Interviewer: An arginine on a strand of our target, a FeoA-like domain-containing protein from Thermodesulfobacteriota, meets several binder side chains at once. The binder is a nanobody, and both chains are numbered sequentially.

The target is: MENTHHQHLPPAFPLAMATEGESVRIVSLRQGRKIQEKLLSMGIKVNDKIEVIHRQGKGAILIAKGSNRYAFGGGMALKIEVTREN

The starting nanobody is: QVQLVQSGGGLVQAGGSLRLSCAASVRISGIYALGWYRQAPGKQRELVADIYNDGGTSYADSGKGRFTISRDNAKNTVYLQMNRLKPEDTAVYYCHAVKFGEISPQAWGQGTQVTVSS

Modelled complex:
């Protein structure tokens, strides 16, 4: 069963729990197909490295991927799982 | 669709000042983050300053203490006041906006050249 040899990743946690200034890697997108398609059309996918730029209110979060910025509101940041890069 | 129209910029001697303006096509109270980035030839676009809907601001180290971002909700406009300009501030400056929303698209202004001569 576990014969796939991959580096053991740190425990995944919701993007909503990342702190400002933190770099994280996307490990899963627990969304319906339409949301996953929207994220892909914006260039956001599993294994992307992102930086948390700002958090506001009840879970709204601004992230950066390279020179691009994206905001996720409400519960969306709870549905994106990430791991720490450092 | 947020449209961002920039004004200001130009040529200035080192030590001088410029104010950049960026007018939004929508009420800026509905925009999560407004800010400026810059890109010098052959370099990556980098953050200069952001202002968030909650009033918070963020500045890159390169302009901290010299640059001030502000917004005027009545005019749907964000400003970057740049003082004590240095030749290394020479770049194309882009206004940037990210709306509130479940998944929010971002928008960029057309860019304006700032050239600081020694």
């Amino acid at each position: 069963m576990e014969n796939t040899h991959h580096q053991h990743l740190p425990p995944a946690f919701p993007l909503a729990m990342a702190t400002e200034g933190e770099s994280v890697r996307i490990v899963s997108l627990r969304q319906g197909r339409k949301i996953q398609e929207k994220l892909l059309s914006m260039g956001i996918k599993v294994n992307d490295k992102i930086e948390v730029i700002h958090r506001q209110g009840k879970g709204a979060i601004l992230i950066a991927k390279g020179s691009n910025r994206y905001a996720f509101g409400g519960g969306m940041a709870l549905k994106i799982e990430v791991t720490r890069e450092n | 669709q947020v449209q961002l129209v920039q004004s200001g910029g130009g040529l200035v001697q080192a030590g001088g000042s410029l104010r950049l303006s960026c007018a939004a096509s929508v009420r800026i109270s509905g925009i999560y983050a407004l800010g400026w980035y810059r890109q010098a030839p052959g370099k990556q676009r980098e953050l200069v300053a952001d202002i968030y809907n909650d009033g918070g601001t963020s500045y890159a180290d390169s302009g901290k203490g010299r640059f001030t971002i502000s917004r005027d909700n009545a005019k749907n406009t964000v400003y970057l006041q740049m003082n004590r300009l240095k030749p290394e501030d020479t770049a194309v400056y882009y206004c940037h906006a990210v709306k509130f929303g479940e998944i929010s698209p971002q928008a960029w202004g057309q860019g304006t050249q700032v050239t600081v001569s020694s």

What surrounds that arginine?

Designer: The target's Arg69 forms a salt bridge with binder Asp50 and a hydrogen bond with binder Tyr37. Nearby, binder Tyr32 lies across the target's strands, while CDR3 pairs backbone to backbone with the target and sets its Ile103 against the helices. All structures and outcomes here come from a model, so they are plausible predictions that remain unverified. Each variant is compared with the parent, the best design up to that point.

Interviewer: What does D50N+D54L do?

Designer: It is predicted to be tolerated, with no real change, so the parent stays. Neutral Asn50 gives up the salt bridge to target Arg69, and binder Tyr37 loses its hydrogen bond there. Leu54 rests against target Gln56 as the aspartate does. The salt bridge appears dispensable in this setting.

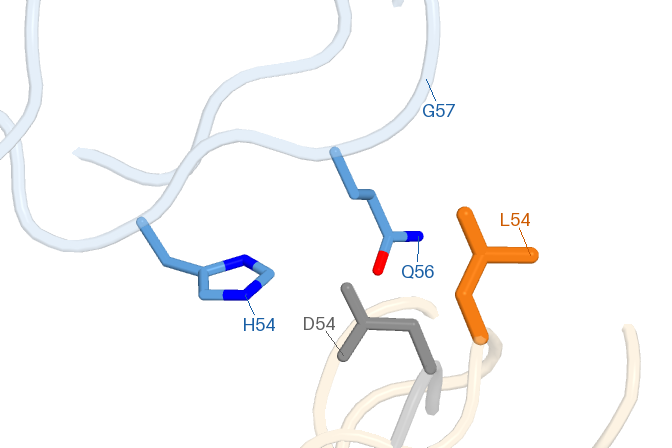
D54L is shown near target His54 and Gln56, with the old side chain gray, the new one orange and target residues blue. Throughout, dashed lines are the polar contacts of just the one model drawn; the description keeps to bonds found in a majority of the models.

Interviewer: And A33P+Y52W?

Designer: That pair is predicted to be severely damaging, leaving no reliable binding arrangement. In the parent, binder Ala33 grazes target Leu62 and binder Tyr52 leans on target His54. Proline could distort CDR1, or tryptophan could be too bulky.

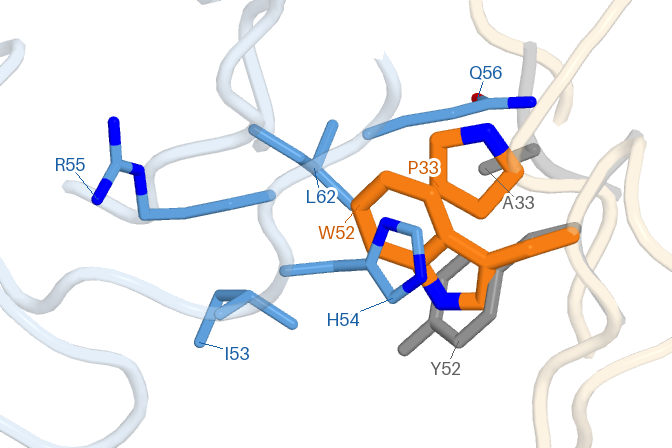
A33P+Y52W is overlaid on the parent's pose beside target Ile53, His54 and Leu62.

Interviewer: How does Y52F+E102R fare?

Designer: It is predicted to be advantageous and becomes the parent. Without the hydroxyl, binder Phe52 reaches target Ile53 and Leu62 as well as His54, which suggests a spot suited to a nonpolar ring. Arg102 reverses a charge yet keeps the backbone bond to target Gly73 and the contact with Met76. Neither mutation can be credited alone.

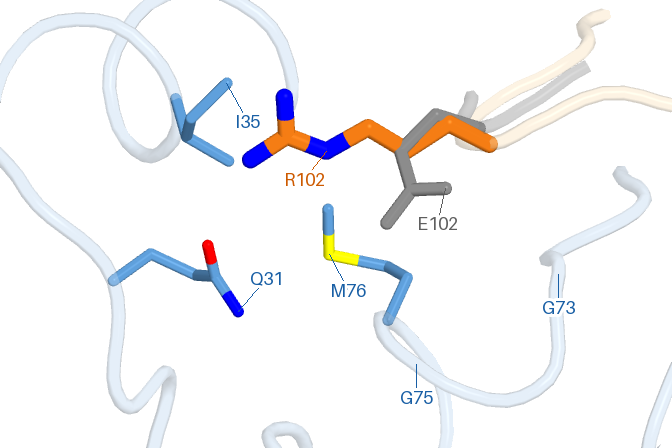
E102R is shown with target Gln31, Ile35, Gly73 and Met76.

Interviewer: What about F100I+Q106Y?

Designer: The prediction is plainly damaging. Binder Gln106 hydrogen-bonds to the backbone of target Arg69, whereas Tyr106 finds no lasting partner. Ile100 only skims the surface, losing the phenylalanine's hold on target Gln56 and Ala60. The nanobody shifts, and its Tyr32 loses bonds to the target backbone, so the disturbance seems to spread beyond CDR3.

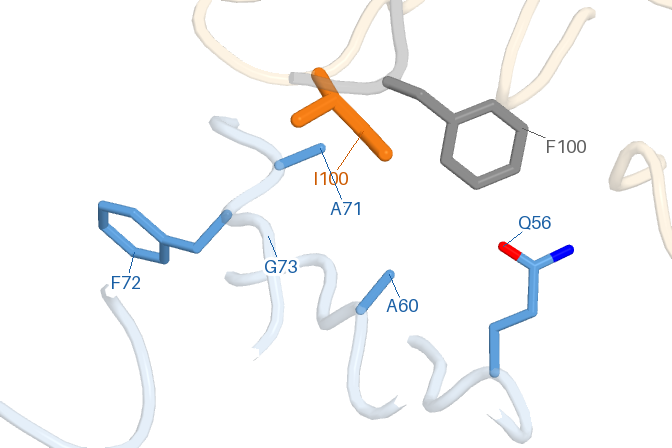
F100I is shown near target Gln56, Ala60 and Ala71.

Interviewer: What happens with Y32D+D50N+N53D+S104P?

Designer: This variant is predicted to be highly damaging, and the model cannot place it with confidence. Asp32 puts a charge where the tyrosine covers target Ala60, Ile61 and Leu62. Pro104 lacks the amide hydrogen that a backbone pairing with target Ala71 may need. The binder's links from Asp50 to target Arg69 and from Asn53 to target Gln56 are also at stake, so there are several possible causes.

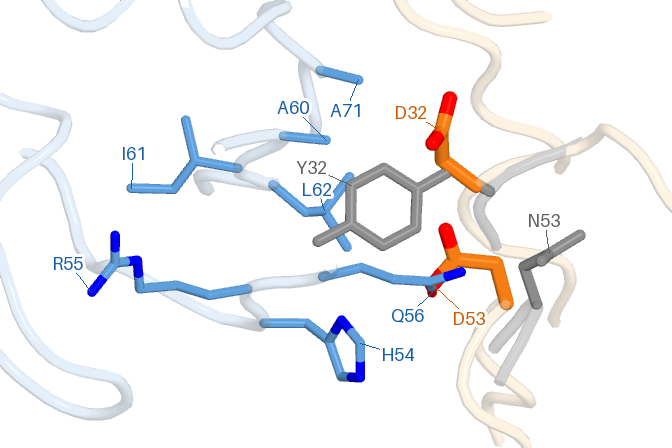
Y32D and N53D are overlaid on the parent's pose near target His54, Gln56 and Leu62.

Interviewer: Where does A33V+G56R lead?

Designer: To a new parent, since it is predicted to be advantageous. Binder Val33 settles against target Leu62, which alanine hardly reaches. Arg56 replaces a glycine with no regular partner, forming a salt bridge with target Glu20 and hydrogen bonds to target His54 and the Arg55 backbone. Both additions plausibly help.

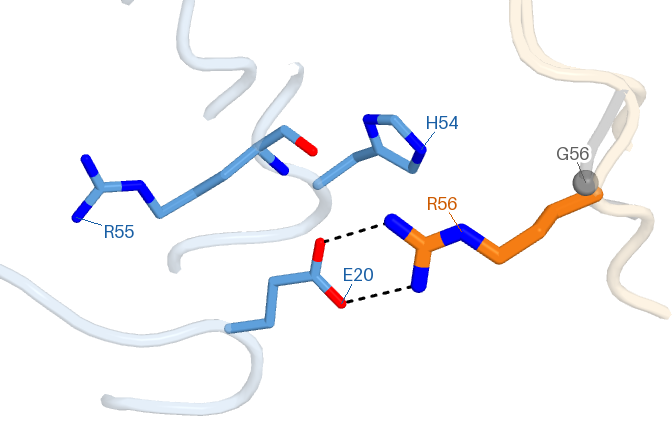
G56R is shown with target Glu20, His54 and Arg55.

Interviewer: How about Y32I+F100L?

Designer: It is predicted to be advantageous and is carried forward. Binder Ile32 keeps contact with target His54, Ala60 and Leu62 but loses all the tyrosine's hydrogen bonds, and Leu100 only brushes target Gln56 and Ala60. The contacts don't explain the gain, though evidently neither position requires an aromatic ring.

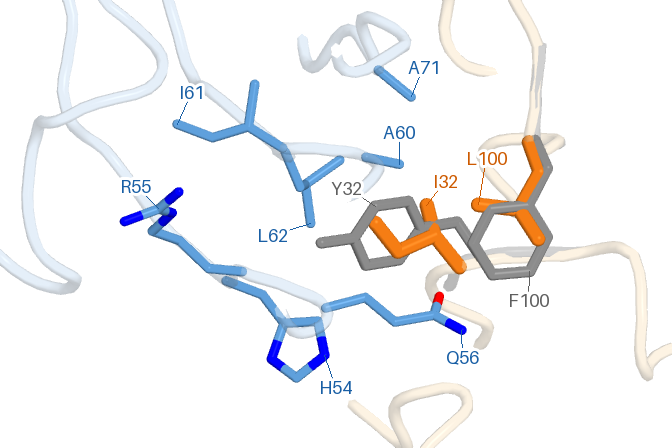
Y32I+F100L is shown against target His54, Gln56, Ala60 and Leu62.

Interviewer: What is the effect of V33T+P105V?

Designer: The model predicts it to be severely damaging and finds no convincing complex. Threonine brings a hydroxyl to the binder's nonpolar contact with target Leu62. Binder Pro105 sits against target Met42 and Tyr70, and replacing its rigid ring may loosen CDR3.

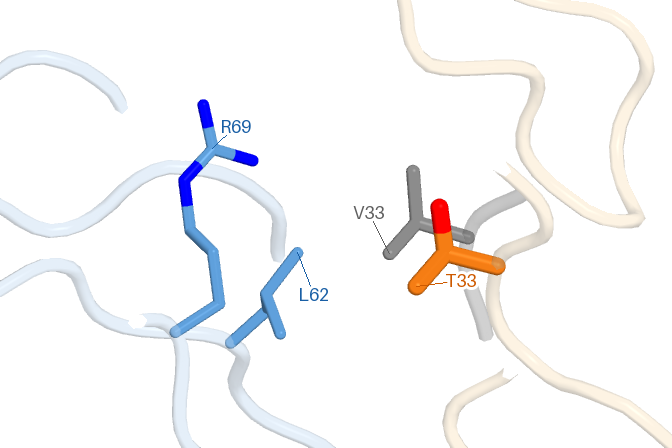
V33T is shown near target Leu62 and Arg69.

Interviewer: And R56V+G101N?

Designer: That is predicted to be strongly damaging. Binder Val56 touches target His54 but cannot replace the arginine's hydrogen bond to it or the salt bridge to target Glu20. Asn101 keeps the backbone bond to target Gly73. The lost polar links are the visible explanation, although asparagine might also strain the loop.

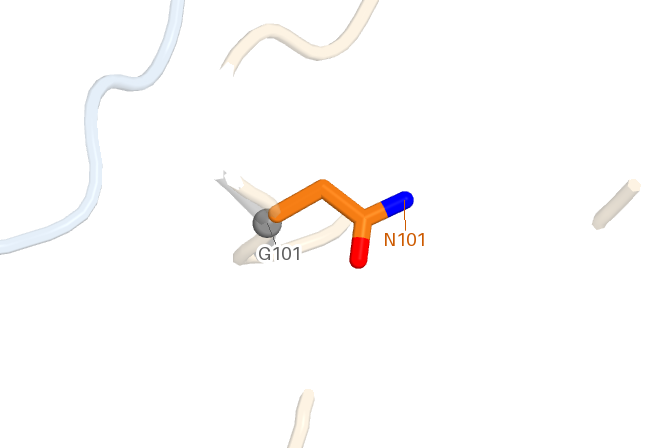
G101N is shown with no target residue close enough to be drawn.

Interviewer: What comes of I32V+D50S+N53I+G101S?

Designer: The set is predicted to be very damaging, with no dependable placement on the target. Val32 offers less surface to target Leu62, Ser50 cannot form a salt bridge with target Arg69, and Ile53 has no polar side chain for target His54 and Gln56. Ser101 alters the stretch paired with target Gly73. Their shares can't be separated.

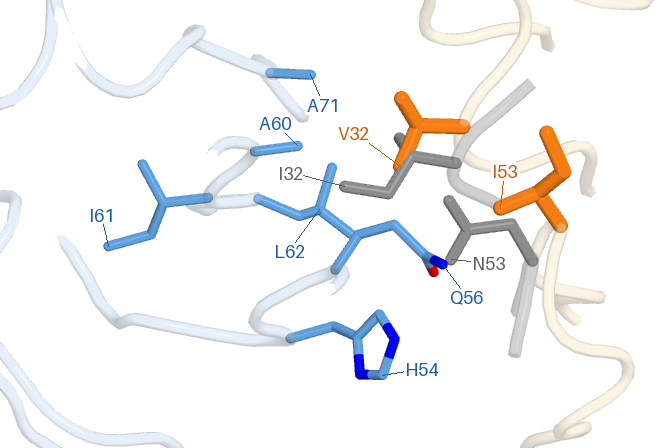
I32V and N53I are shown near target His54, Gln56 and Leu62.

Interviewer: How does R102E+Q106E compare?

Designer: It is predicted to be far more damaging than its contacts would suggest. Both binder positions keep their backbone bonds, to target Gly73 and Arg69 respectively, though binder His96 loses touch with Arg69. Added negative charge on CDR3 may be unfavorable, but the starting design also has Glu102, so that inference is uncertain.

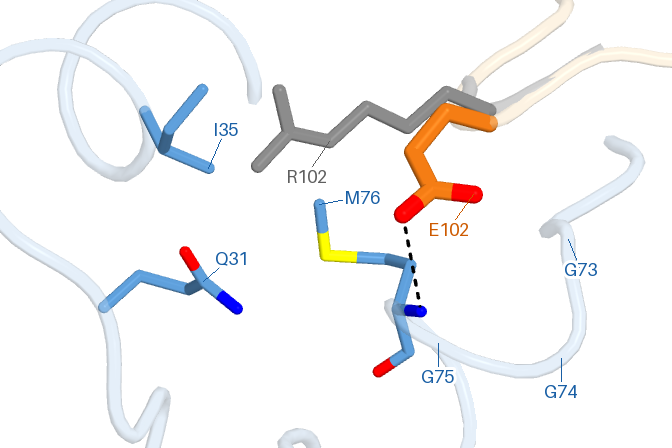
R102E is shown with target Gln31, Gly73 and Met76.

Interviewer: What about I32V+R56P+L100P+G101D?

Designer: This combination is predicted to be severely damaging, and no trustworthy arrangement emerges. Pro56 removes the side chain that binds target Glu20 and His54, while Val32 trims a hydrophobic contact. Pro100 and Asp101 could reshape CDR3 just where it pairs with target Gly73.

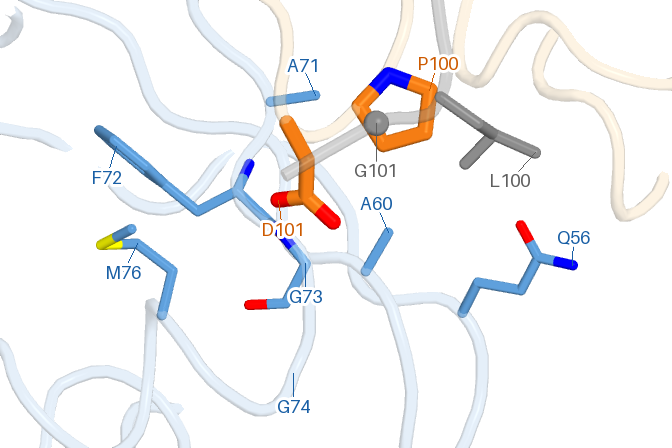
L100P and G101D are overlaid on the parent's pose near target Ala71, Phe72 and Gly73.

Interviewer: And V33T+V98K?

Designer: Heavily damaging is the prediction, again without a credible complex. Binder Val98 nestles among target Leu62, Arg69, Tyr70 and Ala71, so lysine would probably bury a charge beside an arginine. But Thr33 has now appeared in both this variant and V33T+P105V, and it could be harmful itself.

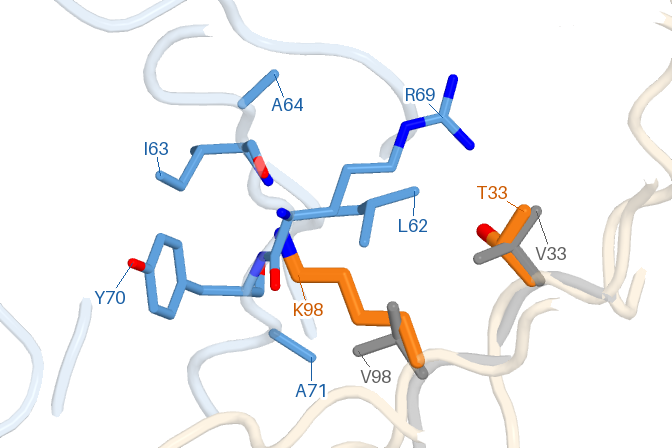
V33T+V98K is overlaid on the parent's pose by target Leu62, Arg69, Tyr70 and Ala71.

Interviewer: What does I31L+N53G+G101A+S104G do?

Designer: It is predicted to be advantageous and takes over as parent. Binder Ala101 and Gly104 preserve the backbone bonds to target Gly73 and Ala71. Gly53 bonds to target Gln56 through its backbone, and Leu31 makes no lasting contact. Binder Ile32 trades target His54 for Gln56 and Ile61, while binder Asp54 gains a hydrogen bond to His54. The loops may settle more comfortably, but no single mutation is isolated.

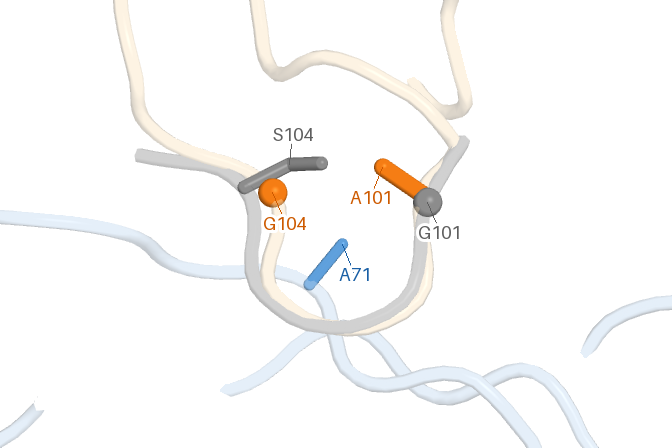
G101A and S104G are shown beside target Ala71.

Interviewer: How does D54S+K99L turn out?

Designer: It is predicted to be tolerated, without a gain, so the parent stands. Binder Ser54 loses the aspartate's hydrogen bonds to target His54 and Gln56, apparently at little cost. Leu99, like the lysine, scarcely reaches target Ala71.

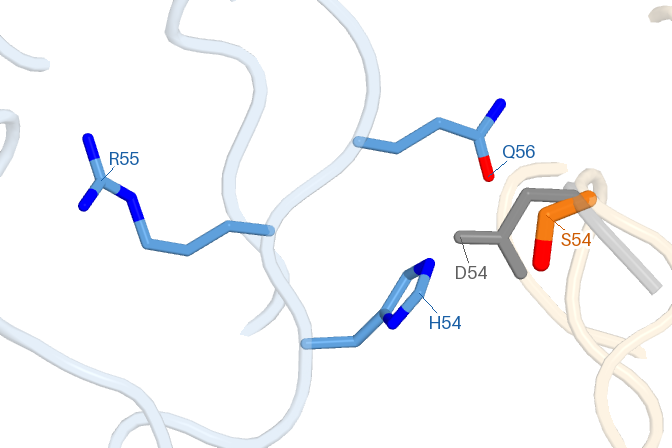
D54S is shown near target His54, Arg55 and Gln56.

Interviewer: And L34M+D54S?

Designer: The pair is predicted to be tolerated, about level with the parent, which stays. Binder residue 34 has no steady contact as either leucine or methionine. Ser54 only brushes the target, and binder Gly53 loses its bond to target Gln56, suggesting some slack along this edge.

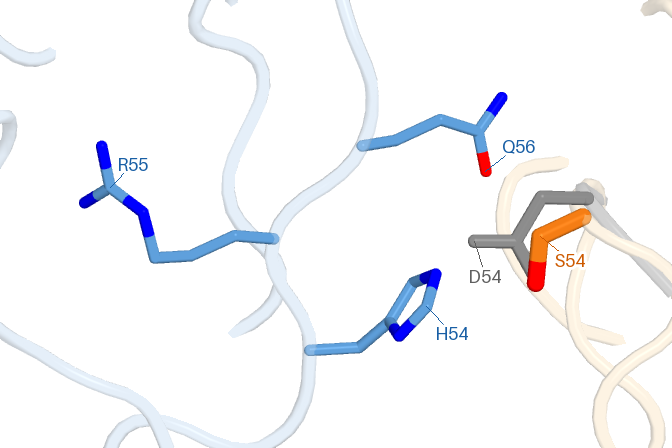
D54S, from L34M+D54S, is shown with target His54, Arg55 and Gln56.

Interviewer: What about D54S+T57L?

Designer: That too is predicted to be tolerated, and the parent is unchanged. Here binder Ser54 keeps the bonds to target His54 and Gln56, while Leu57, like the threonine, has no regular partner. The outcome is similar with or without those bonds, so they seem to matter little.

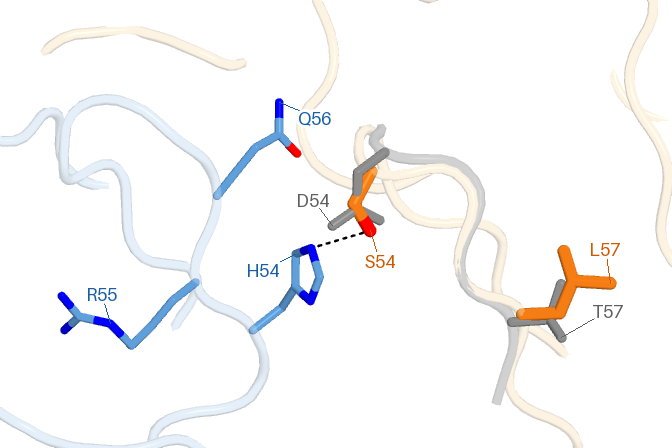
D54S+T57L is shown near target His54, Arg55 and Gln56.

Interviewer: What happens with D54S+G104S?

Designer: It is predicted to be plainly damaging. Binder Ser54 again sits loosely by target His54 and Gln56, but it is tolerated in the other pairings, so suspicion falls on Ser104. The backbone bond to target Ala71 survives, while binder Gln106 loses its hydrogen bond to target Asn68. Glycine may allow a better backbone shape here.

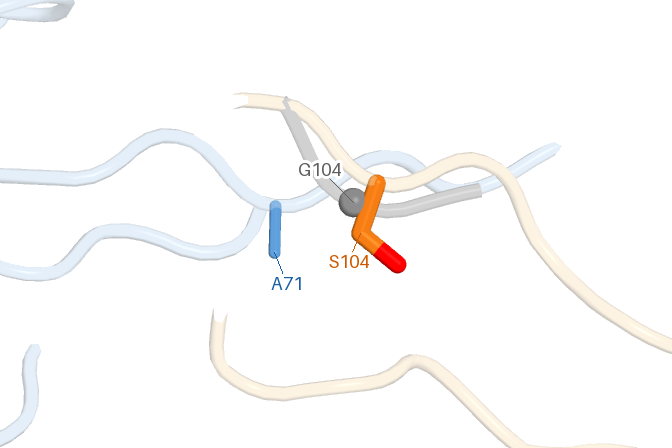
G104S is shown beside target Ala71.

Interviewer: And F52Y+I103Y?

Designer: This variant is predicted to be strongly damaging. Binder Tyr52 loses the phenylalanine's contact with target Leu62. Tyr103 still meets target Lys38, Leu39, Met42, Phe72 and Met76, and adds Ile35, but a large ring with a hydroxyl may fit poorly in that mostly nonpolar pocket. Either mutation could contribute.

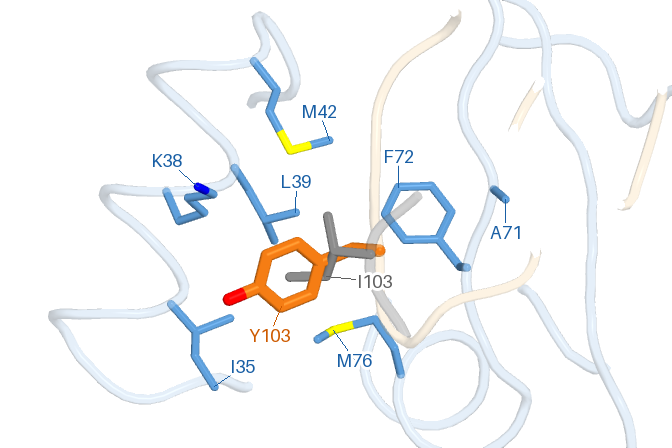
I103Y is shown among target Ile35, Leu39, Met42, Phe72 and Met76.

Interviewer: Which design comes out best overall?

Designer: The one that accumulates Y52F+E102R, A33V+G56R, Y32I+F100L and I31L+N53G+G101A+S104G. It is predicted to be far better than the start, with a confidently modelled interface.

Its sequence is: QVQLVQSGGGLVQAGGSLRLSCAASVRISGLIVLGWYRQAPGKQRELVADIFGDGRTSYADSGKGRFTISRDNAKNTVYLQMNRLKPEDTAVYYCHAVKLARIGPQAWGQGTQVTVSS

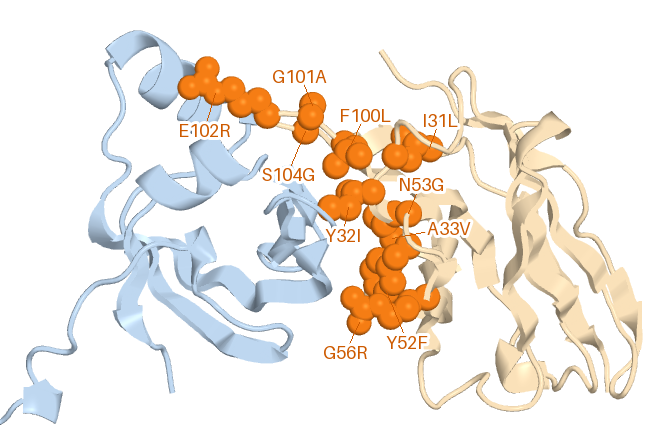
The whole final complex is shown with the target pale blue, the binder pale orange and side chains that differ from the start as orange spheres.

Interviewer: So what does this target want from a binder?

Designer: The predictions favor nonpolar side chains around target Leu62, supplied by binder Ile32, Val33, Phe52 and Val98, with Ile103 in the pocket by target Leu39, Met42 and Phe72. They favor CDR3 backbone pairing with target Ala71 and Gly73, using small residues, Ala101 and Gly104. Binder Arg102 is retained too, although it lies near the like charge of target Lys79.

For polar contacts, they favor binder Arg56 reaching target Glu20 and His54, and binder Gln106 bonding to target Asn68 and the Arg69 backbone. Binder Asp50 and Tyr37 hold the Arg69 side chain, though an early variant manages without those bonds. Binder positions 34, 54, 57 and 99 accept the replacements tried.

The predictions disfavor variants that put polar or charged groups on the Leu62 patch, add prolines to the loops, enlarge binder residues 52 or 103, remove Arg56 or make CDR3 more acidic. Those warnings come from combined mutations, so each is an inference.